Designing a minibinder against a DICT sensory domain

The target is a DICT sensory domain-containing protein from Nocardioides, possibly just one domain of it.

Target sequence: MPDATPFESLSRHAAVRRSRKADLLSVSRSIELSFMGEGAATVYVCLQHVDFLTATTVRTYDRMARFGTRVHVYGVGVRSRTDLRDLFTLHDVSPRSPLAYEWNVLILGSRVTTALAAREEAPLPGTRGGDADRRFAFLTTTDPHDVRFAAAALSADAFVA

Starting binder sequence: MKVKVFTLLPGVTVTFDSEKGILTINIDGKDYVINLKEKTIESDGNKYPYEKDDVRLVSEPDEKIDNHLIYEFTLYVGDRVVGFVLNVEED

Co-folded model of the target and the binder:
Amino acid sequence: MPDATPFESLSRHAAVRRSRKADLLSVSRSIELSFMGEGAATVYVCLQHVDFLTATTVRTYDRMARFGTRVHVYGVGVRSRTDLRDLFTLHDVSPRSPLAYEWNVLILGSRVTTALAAREEAPLPGTRGGDADRRFAFLTTTDPHDVRFAAAALSADAFVA
Amino acid sequence: MKVKVFTLLPGVTVTFDSEKGILTINIDGKDYVINLKEKTIESDGNKYPYEKDDVRLVSEPDEKIDNHLIYEFTLYVGDRVVGFVLNVEED
């Protein structure tokens, strides 16, 4: 059973770039929007912490779920969102797990397989910034073998607290 | 003001002329030209309003994060869905 996180697994096969959260959020949304027409699929979302399970994010994945997509959400404290139990499968992550620092979106559709995998980096010394300026190493891929391999550890509950 | 365009679908490119307000979406070699000021879509030599049949565009800002406005667009062409994002950074 693989213990590598999606970012760790995928970074061996795809070029890693750097981005601030504002740009990364836009990348994530572009992937999510393009998937809306696929019908039933499985999506794994790692969003670090329940604080990032915002109204907009919930709305996006709720739309997928309403089309029959099975949505799994991973993050520190996400199971506290008891209002979402009927929409998503929620998986708490230990704050000490490397997965707690990752922002991943893995889409396993019948015709489309896409992944965003990202890991938050420490702020640069002497820098200031809000949420939009948080820094991430990230990658994207559409290789179905790589995405399915990366999703295997999540589907096996390797990181569940 | 800085504007960036985000899309990740294979065979899709999106360019934005912010001065003219024109988006050009190329899907597998075919252009869809969207004029945001006129609210029209042009393809195959025909020009029509956004909400024509199988081609629609949603243009309201969906999110704001600090000084960034995030506009989510969905272009429907038959059964195909093409999502892309404009990220507008305000000064």
């Amino acid at each position: 059973m693989p213990d590598a996180t999606p970012f760790e697994s995928l970074s061996r096969h795809a070029a890693v770039r750097r981005s601030r959260k504002a740009d990364l959020l836009s990348v994530s949304r572009s992937i999510e929007l393009s998937f809306m027409g696929e019908g039933a699929a499985t999506v794994y979302v790692c969003l670090q912490h329940v604080d990032f399970l915002t109204a907009t994010t919930v709305r996006t994945y709720d739309r997928m779920a309403r089309f029959g997509t099975r949505v799994h959400v991973y993050g520190v404290g996400v199971r506290s969102r008891t209002d979402l139990r009927d929409l998503f499968t929620l998986h708490d992550v230990s704050p000490r797990s490397p997965l707690a620092y990752e922002w991943n979106v893995l889409i396993l559709g019948s015709r489309v397989t896409t992944a965003l995998a990202a890991r938050e980096e420490a702020p640069l010394p002497g820098t200031r910034g809000g949420d939009a300026d948080r820094r991430f190493a990230f990658l994207t891929t559409t290789d179905p073998h790589d995405v399915r391999f990366a999703a295997a550890a999540l589907s096996a509950d390797a990181f569940v607290a | 003001m800085k504007v960036k365009v985000f899309t990740l679908l294979p065979g899709v490119t999106v360019t934005f002329d912010s001065e003219k307000g024109i988006l050009t979406i190329n899907i597998d070699g075919k252009d869809y030209v969207i004029n945001l000021k006129e609210k029209t879509i042009e393809s195959d030599g025909n020009k029509y309003p956004y909400e024509k049949d199988d081609v629609r565009l949603v243009s309201e800002p969906d999110e704001k994060i600090d000084n960034h406005l995030i506009y989510e667009f969905t272009l429907y062409v038959g059964d195909r869905v093409v999502g892309f994002v404009l990220n507008v950074e305000e000064d």

Every structure described here, and every gain, loss or tie, is a computational estimate rather than a measurement.

The first design makes the binder mutation N87->K and scores far below the starting sequence. On its strand, N87 hydrogen bonds to target S26 and the backbone of target A22. Lysine keeps the backbone bond but exchanges the other for a salt bridge with target D23, while binder E63 and I65 lose some packing. A short, neutral side chain seems to fit against this helix better than a long, charged one.

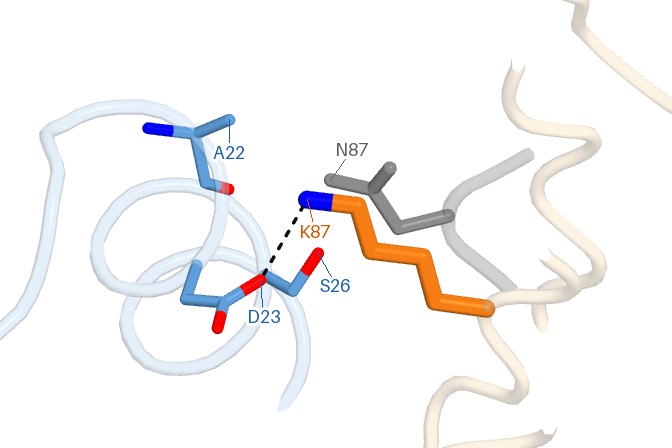
Binder mutation N87->K beside target A22, D23 and S26, with the old side chain gray, the new one orange and target residues blue. Here and below, any dashes link polar atoms that lie close in one sampled model; the text counts only contacts that most of the models share.

L8->A, in a binder loop, gives a predicted gain. Leucine lies against target I31 and T140, whereas alanine meets S30 and I31. Binder E60 also gains contact with target L33, and binder I70 leaves target L25. Removing leucine may let the loop settle differently, though the contacts offer no clear explanation. This design becomes the parent sequence, the best so far and the basis for further mutations.

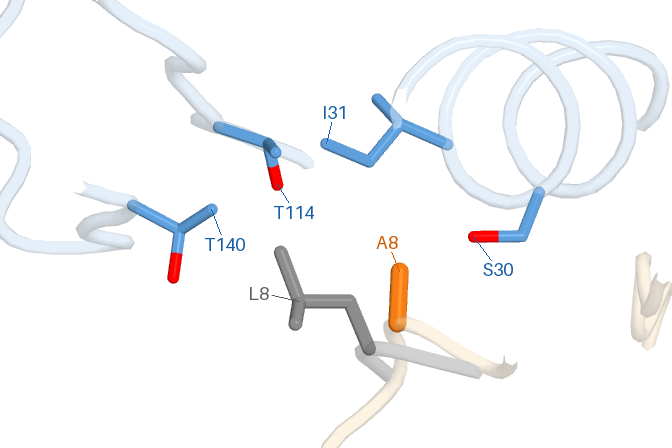
Binder L8->A with target S30, I31, T114 and T140.

With I70->Y and E72->Y together on one binder strand, predicted affinity is higher. I70 only grazes the target, but Y70 rests on target A22 and L25 and hydrogen bonds to the A22 backbone. Y72 gives up the glutamate's salt bridges to target R29 and R59 while still packing against R29 and L33. Tyrosine plausibly suits this helix because it offers both a broad nonpolar face and a polar tip. Both mutations are kept, with their separate contributions unknown.

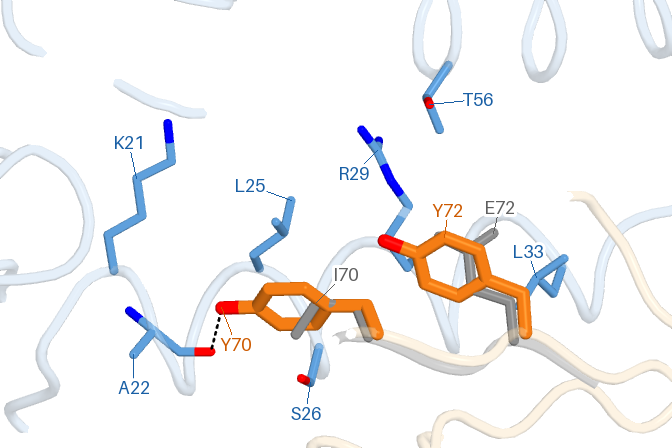
Binder I70->Y and E72->Y with target K21, A22, L25, S26, R29, L33 and T56.

The next design combines L9->I, D66->P and F73->V, for a large predicted loss. In a binder loop, D66 hydrogen bonds to the backbone of target D131 and A132. Proline cannot make those bonds and has no lasting contact. I9 loosens the leucine's hold on target S34, position 73 remains marginal, and the whole binder shifts. Losing the aspartate is a plausible cause, although V73 could also disturb the binder's own sheet.

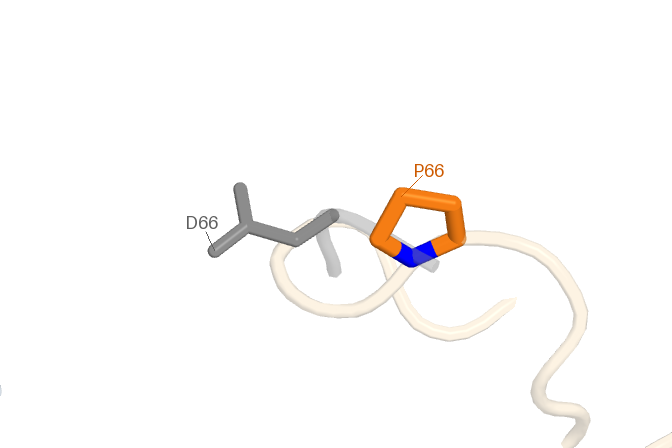
Binder D66->P, with the old binder laid onto the new pose and no target residue close enough to draw.

F6->Y, E63->S and I65->A together score far below the parent sequence. Y6 still covers target S26 and V27 and now hydrogen bonds to D23. The other mutations shorten side chains on one strand until they fall out of contact, removing E63's salt bridge to target R29, its packing on T56, and I65's contact with target L25. That lost reach probably outweighs the new bond.

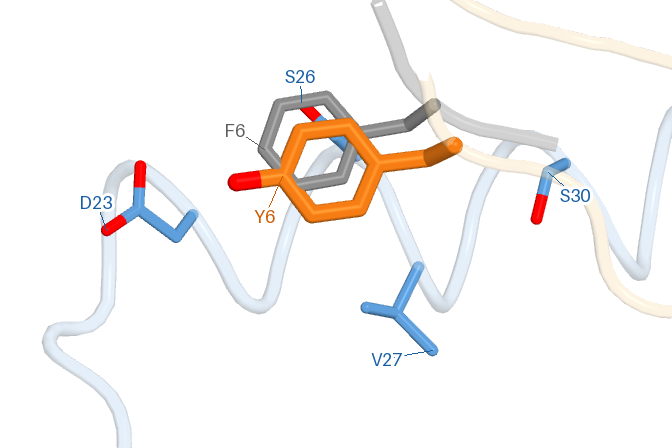
Binder F6->Y with target D23, S26, V27 and S30.

Predicted affinity rises with T7->A and I65->L. Binder loop position 7 only brushes target S30 in either form. At position 65, isoleucine touches target L25, while leucine lies against K21, D131 and A132. Branching farther from the backbone may help leucine span the target's two neighboring helices, although the mutation is not tested alone. The pair enters the parent sequence.

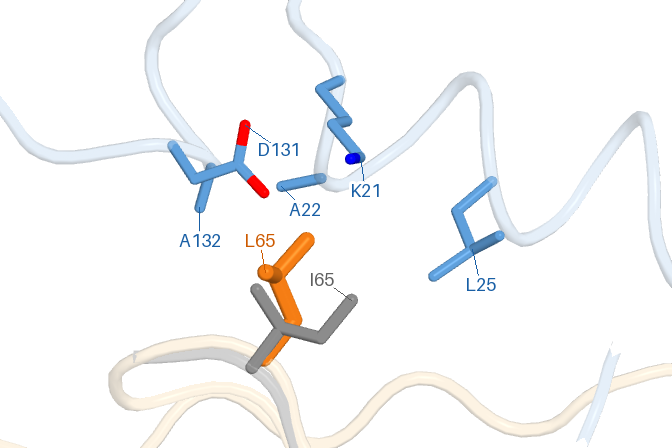
Binder I65->L with target K21, A22, L25, D131 and A132.

D79->K leaves predicted affinity about the same. The aspartate, in a binder loop, hardly reaches target R111, and lysine finds no stable partner. Reversing a charge seems to matter little at this exposed edge, and the parent sequence retains D79.

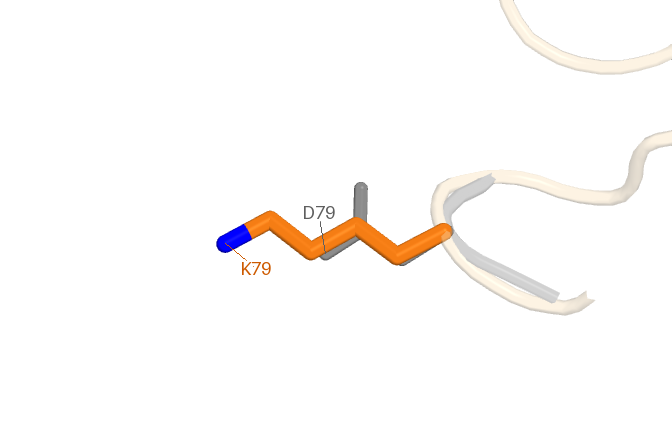
Binder D79->K, with no target residue close enough to draw.

A design carrying A8->W, S59->V and V81->A scores above the parent sequence. Tryptophan preserves the alanine's backbone hydrogen bond to target S30 and its contact with I31, then extends across target T114, T140 and T142. The threonines' methyl groups offer a reasonable bed for a large ring. Binder position 59 stays off the interface, and A81 adds target M36 to its contact with S34. W8 is the likeliest contributor, which would mean the earlier alanine gain reflects no simple preference for small residues. All three mutations carry forward.

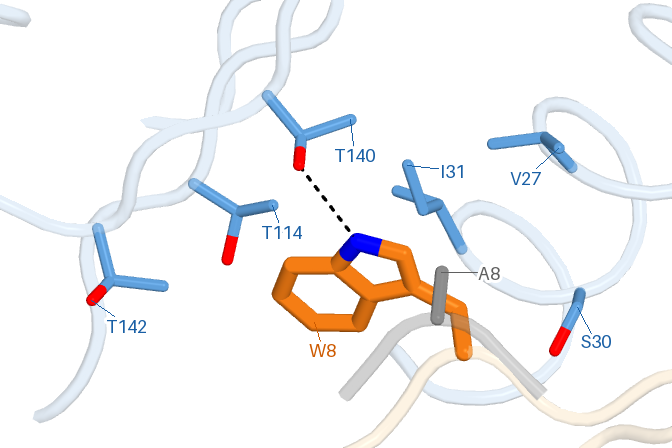
Binder A8->W with target V27, S30, I31, T114, T140 and T142.

Combining W8->F, Y70->I and Y72->E makes predicted affinity much lower. F8 keeps target I31 but loses the threonines and the bond to S30. I70 touches target L25 but loses A22. E72 restores salt bridges to target R29 and R59, yet these do not rescue the design. The result suggests that broad aromatic coverage is valuable, without showing which ring matters most.

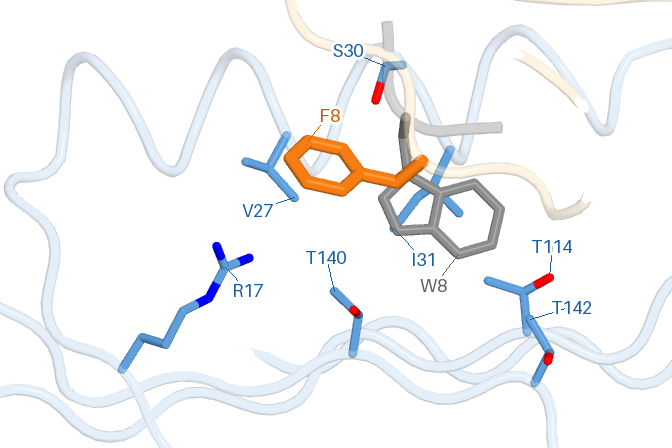
Binder W8->F with target R17, V27, S30, I31, T114, T140 and T142.

L9->V, E60->D and Y72->L together score about level with the parent sequence, which is retained. V9 has only slight contact with target S34. D60 keeps the salt bridge to target R63 and L72 stays against target R29, but both lose target L33. An aromatic residue at binder position 72 therefore appears dispensable in this combination.

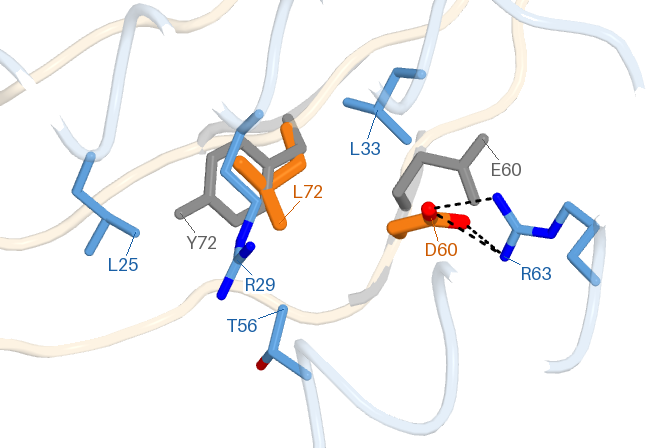
Binder Y72->L and E60->D with target L25, R29, L33, T56 and R63.

A81->E brings a predicted loss. On its binder strand, alanine sits against target S34 and M36. Glutamate keeps M36 and hydrogen bonds to the backbone of target G37, but leaves S34, and binder Y76 loses its own contact with M36. A long, charged side chain probably fits poorly beside the methionine, where compact nonpolar ones are accommodated.

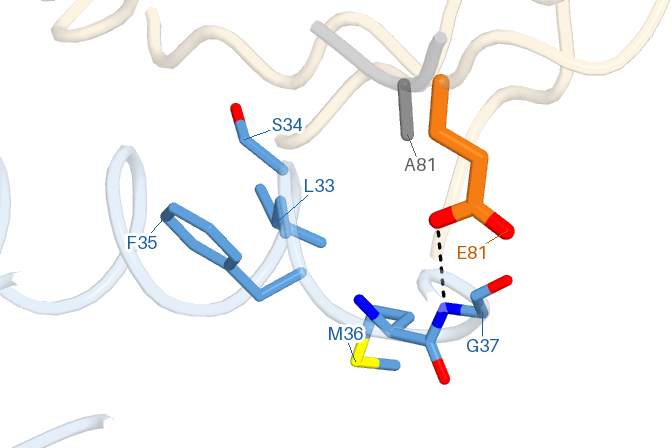
Binder A81->E with target L33, S34, F35, M36 and G37.

The design with H68->K and V85->T scores well below the parent sequence, by a wide margin. K68 still touches target A22 but brings a positive charge near target R20. Binder V85 lies against target S26 and S30, whereas the similarly shaped threonine keeps only S26. Charge repulsion and a polar group in a packed site could each contribute.

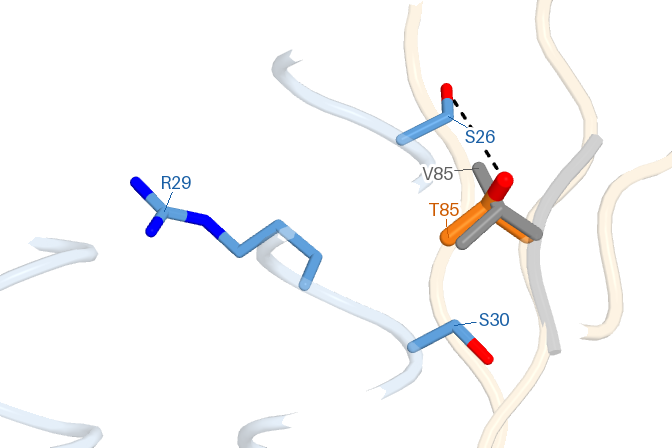
Binder V85->T with target S26, R29 and S30.

For P61->L with L65->I, predicted affinity is essentially unchanged, so neither is adopted. L61, in a binder loop, adds target R63 to the proline's contact with R59, while binder E60 loses its salt bridge to R63. I65 trades target K21 for L25 and retains D131 and A132. Leucine's apparent advantage at position 65 may thus depend on its surroundings, or be offset here by L61.

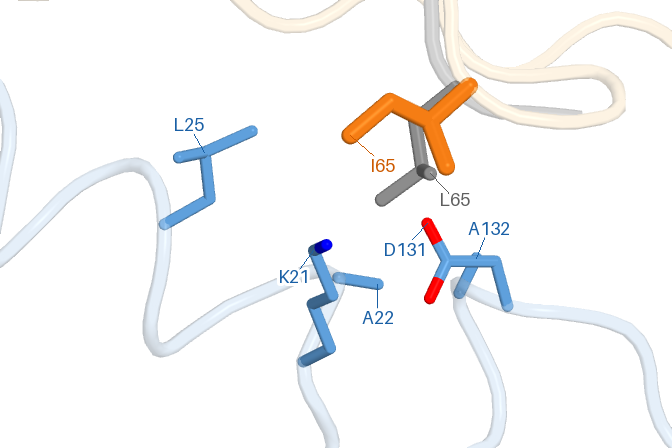
Binder L65->I with target K21, A22, L25, D131 and A132.

F6->L and D79->N produce neither a clear predicted gain nor a loss. L6 still covers target S26 and V27, though it misses S30, suggesting that an aliphatic side chain can do most of the ring's work. N79 forfeits the salt bridge that binder D79 makes with target R111 in the current parent sequence, another sign that this edge is tolerant. The parent sequence stays.

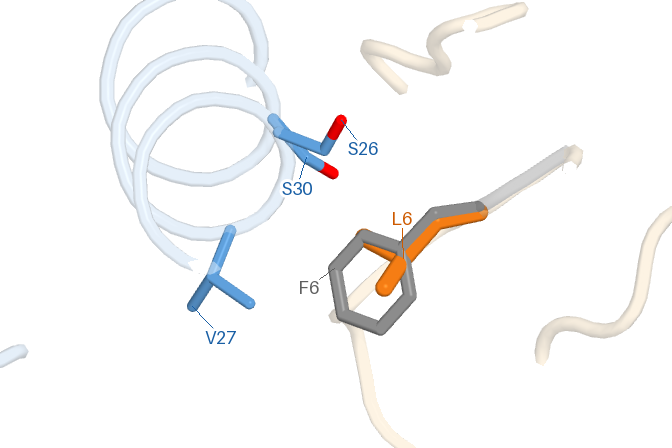
Binder F6->L with target S26, V27 and S30.

Predicted affinity is lower with A7->K, L65->F and D79->E. K7 merely skims target S30, and E79 loses the salt bridge to target R111. F65 keeps the leucine's partners and adds target A22 and L25, while binder W8 loses its backbone bond to S30. The ring may be too bulky for its site, but the contacts do not establish a cause. Touching more residues does not guarantee a predicted gain.

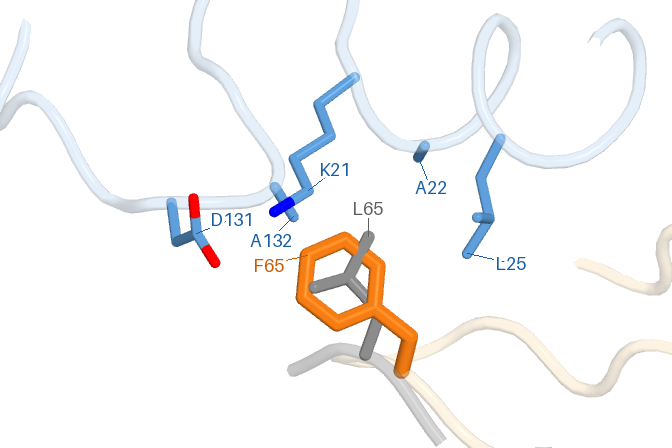
Binder L65->F with target K21, A22, L25, D131 and A132.

R80->N ties with the parent sequence, roughly speaking, and is not kept. Both side chains on this binder strand lie at the fringe of target M36. Elsewhere, binder W8 loses its bond to target S30 and binder D79 its salt bridge. Since these can vanish with little effect, their disappearance in other designs is weak evidence of a cause.

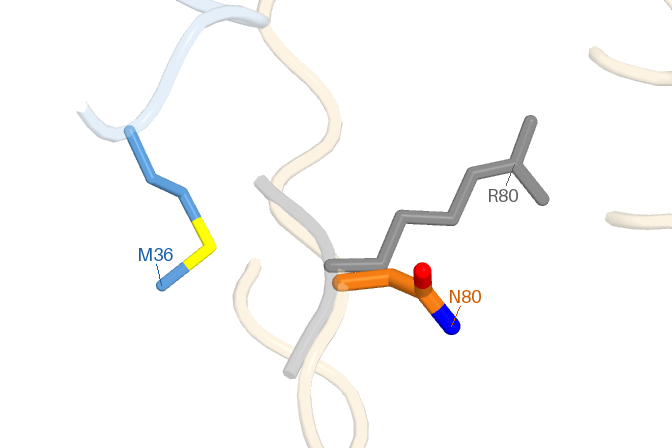
Binder R80->N with target M36.

With Y70->V and F84->L, predicted affinity holds about steady. V70 gives up the tyrosine's packing and hydrogen bond around target A22 and L25, and L84 loses a faint contact with target S30. Binder W8 moves from target T114 and T142 toward R17 and V27. The contacts do not explain the tie, but Y70 appears replaceable here, and the parent sequence stands.

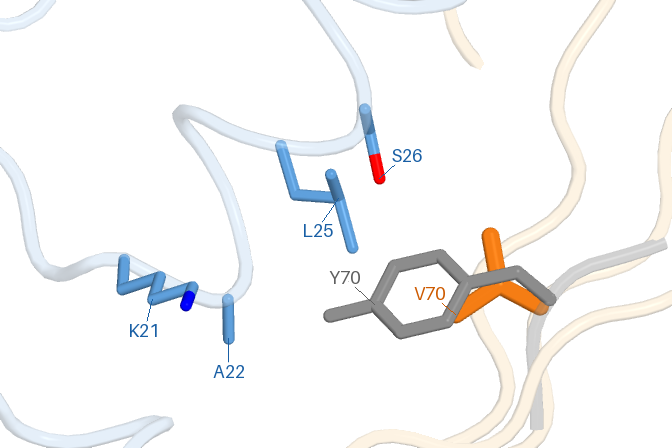
Binder Y70->V with target K21, A22, L25 and S26.

The best design overall is the one that introduces A8->W, S59->V and V81->A, and it also carries T7->A, I65->L, I70->Y and E72->Y. It scores far above the starting sequence, and its interface is predicted with confidence.

Final binder sequence: MKVKVFAWLPGVTVTFDSEKGILTINIDGKDYVINLKEKTIESDGNKYPYEKDDVRLVVEPDEKLDNHLYYYFTLYVGDRAVGFVLNVEED

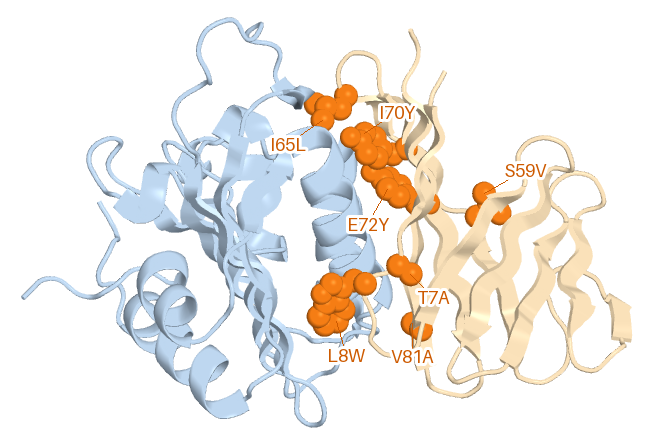
The final complex, with the target pale blue, the binder pale orange and side chains that differ from the start as orange spheres.

The predictions favor a binder whose sheet covers the target helix running from K21 to S34, with loops reaching the surfaces on either side. At binder position 8 they favor tryptophan, spanning target I31 and the nearby threonines. Position 6 accepts phenylalanine or leucine over target S26 and V27, and position 65 suits leucine or isoleucine near target D131 and A132. Tyrosines at 70 and 72 cover the helix well, although each can be replaced in some combinations. Compact nonpolar residues are favored at 81 and 85.

Among the binder's polar residues, the predictions support keeping N87 beside target A22, and more tentatively E63 for target R29 and D66 for the backbone of target D131 and A132. Binder positions 79 and 80 are permissive. The clearest things to avoid are lysine at 87 and glutamate at 81. Evidence from combined mutations also argues against lysine at 68 near target R20, threonine at 85, proline at 66, shortening 63 and 65, phenylalanine at 65, and replacing the aromatic residues at 8, 70 and 72 all at once. Across these designs, the predictions tend to favor well-fitted packing over added charge.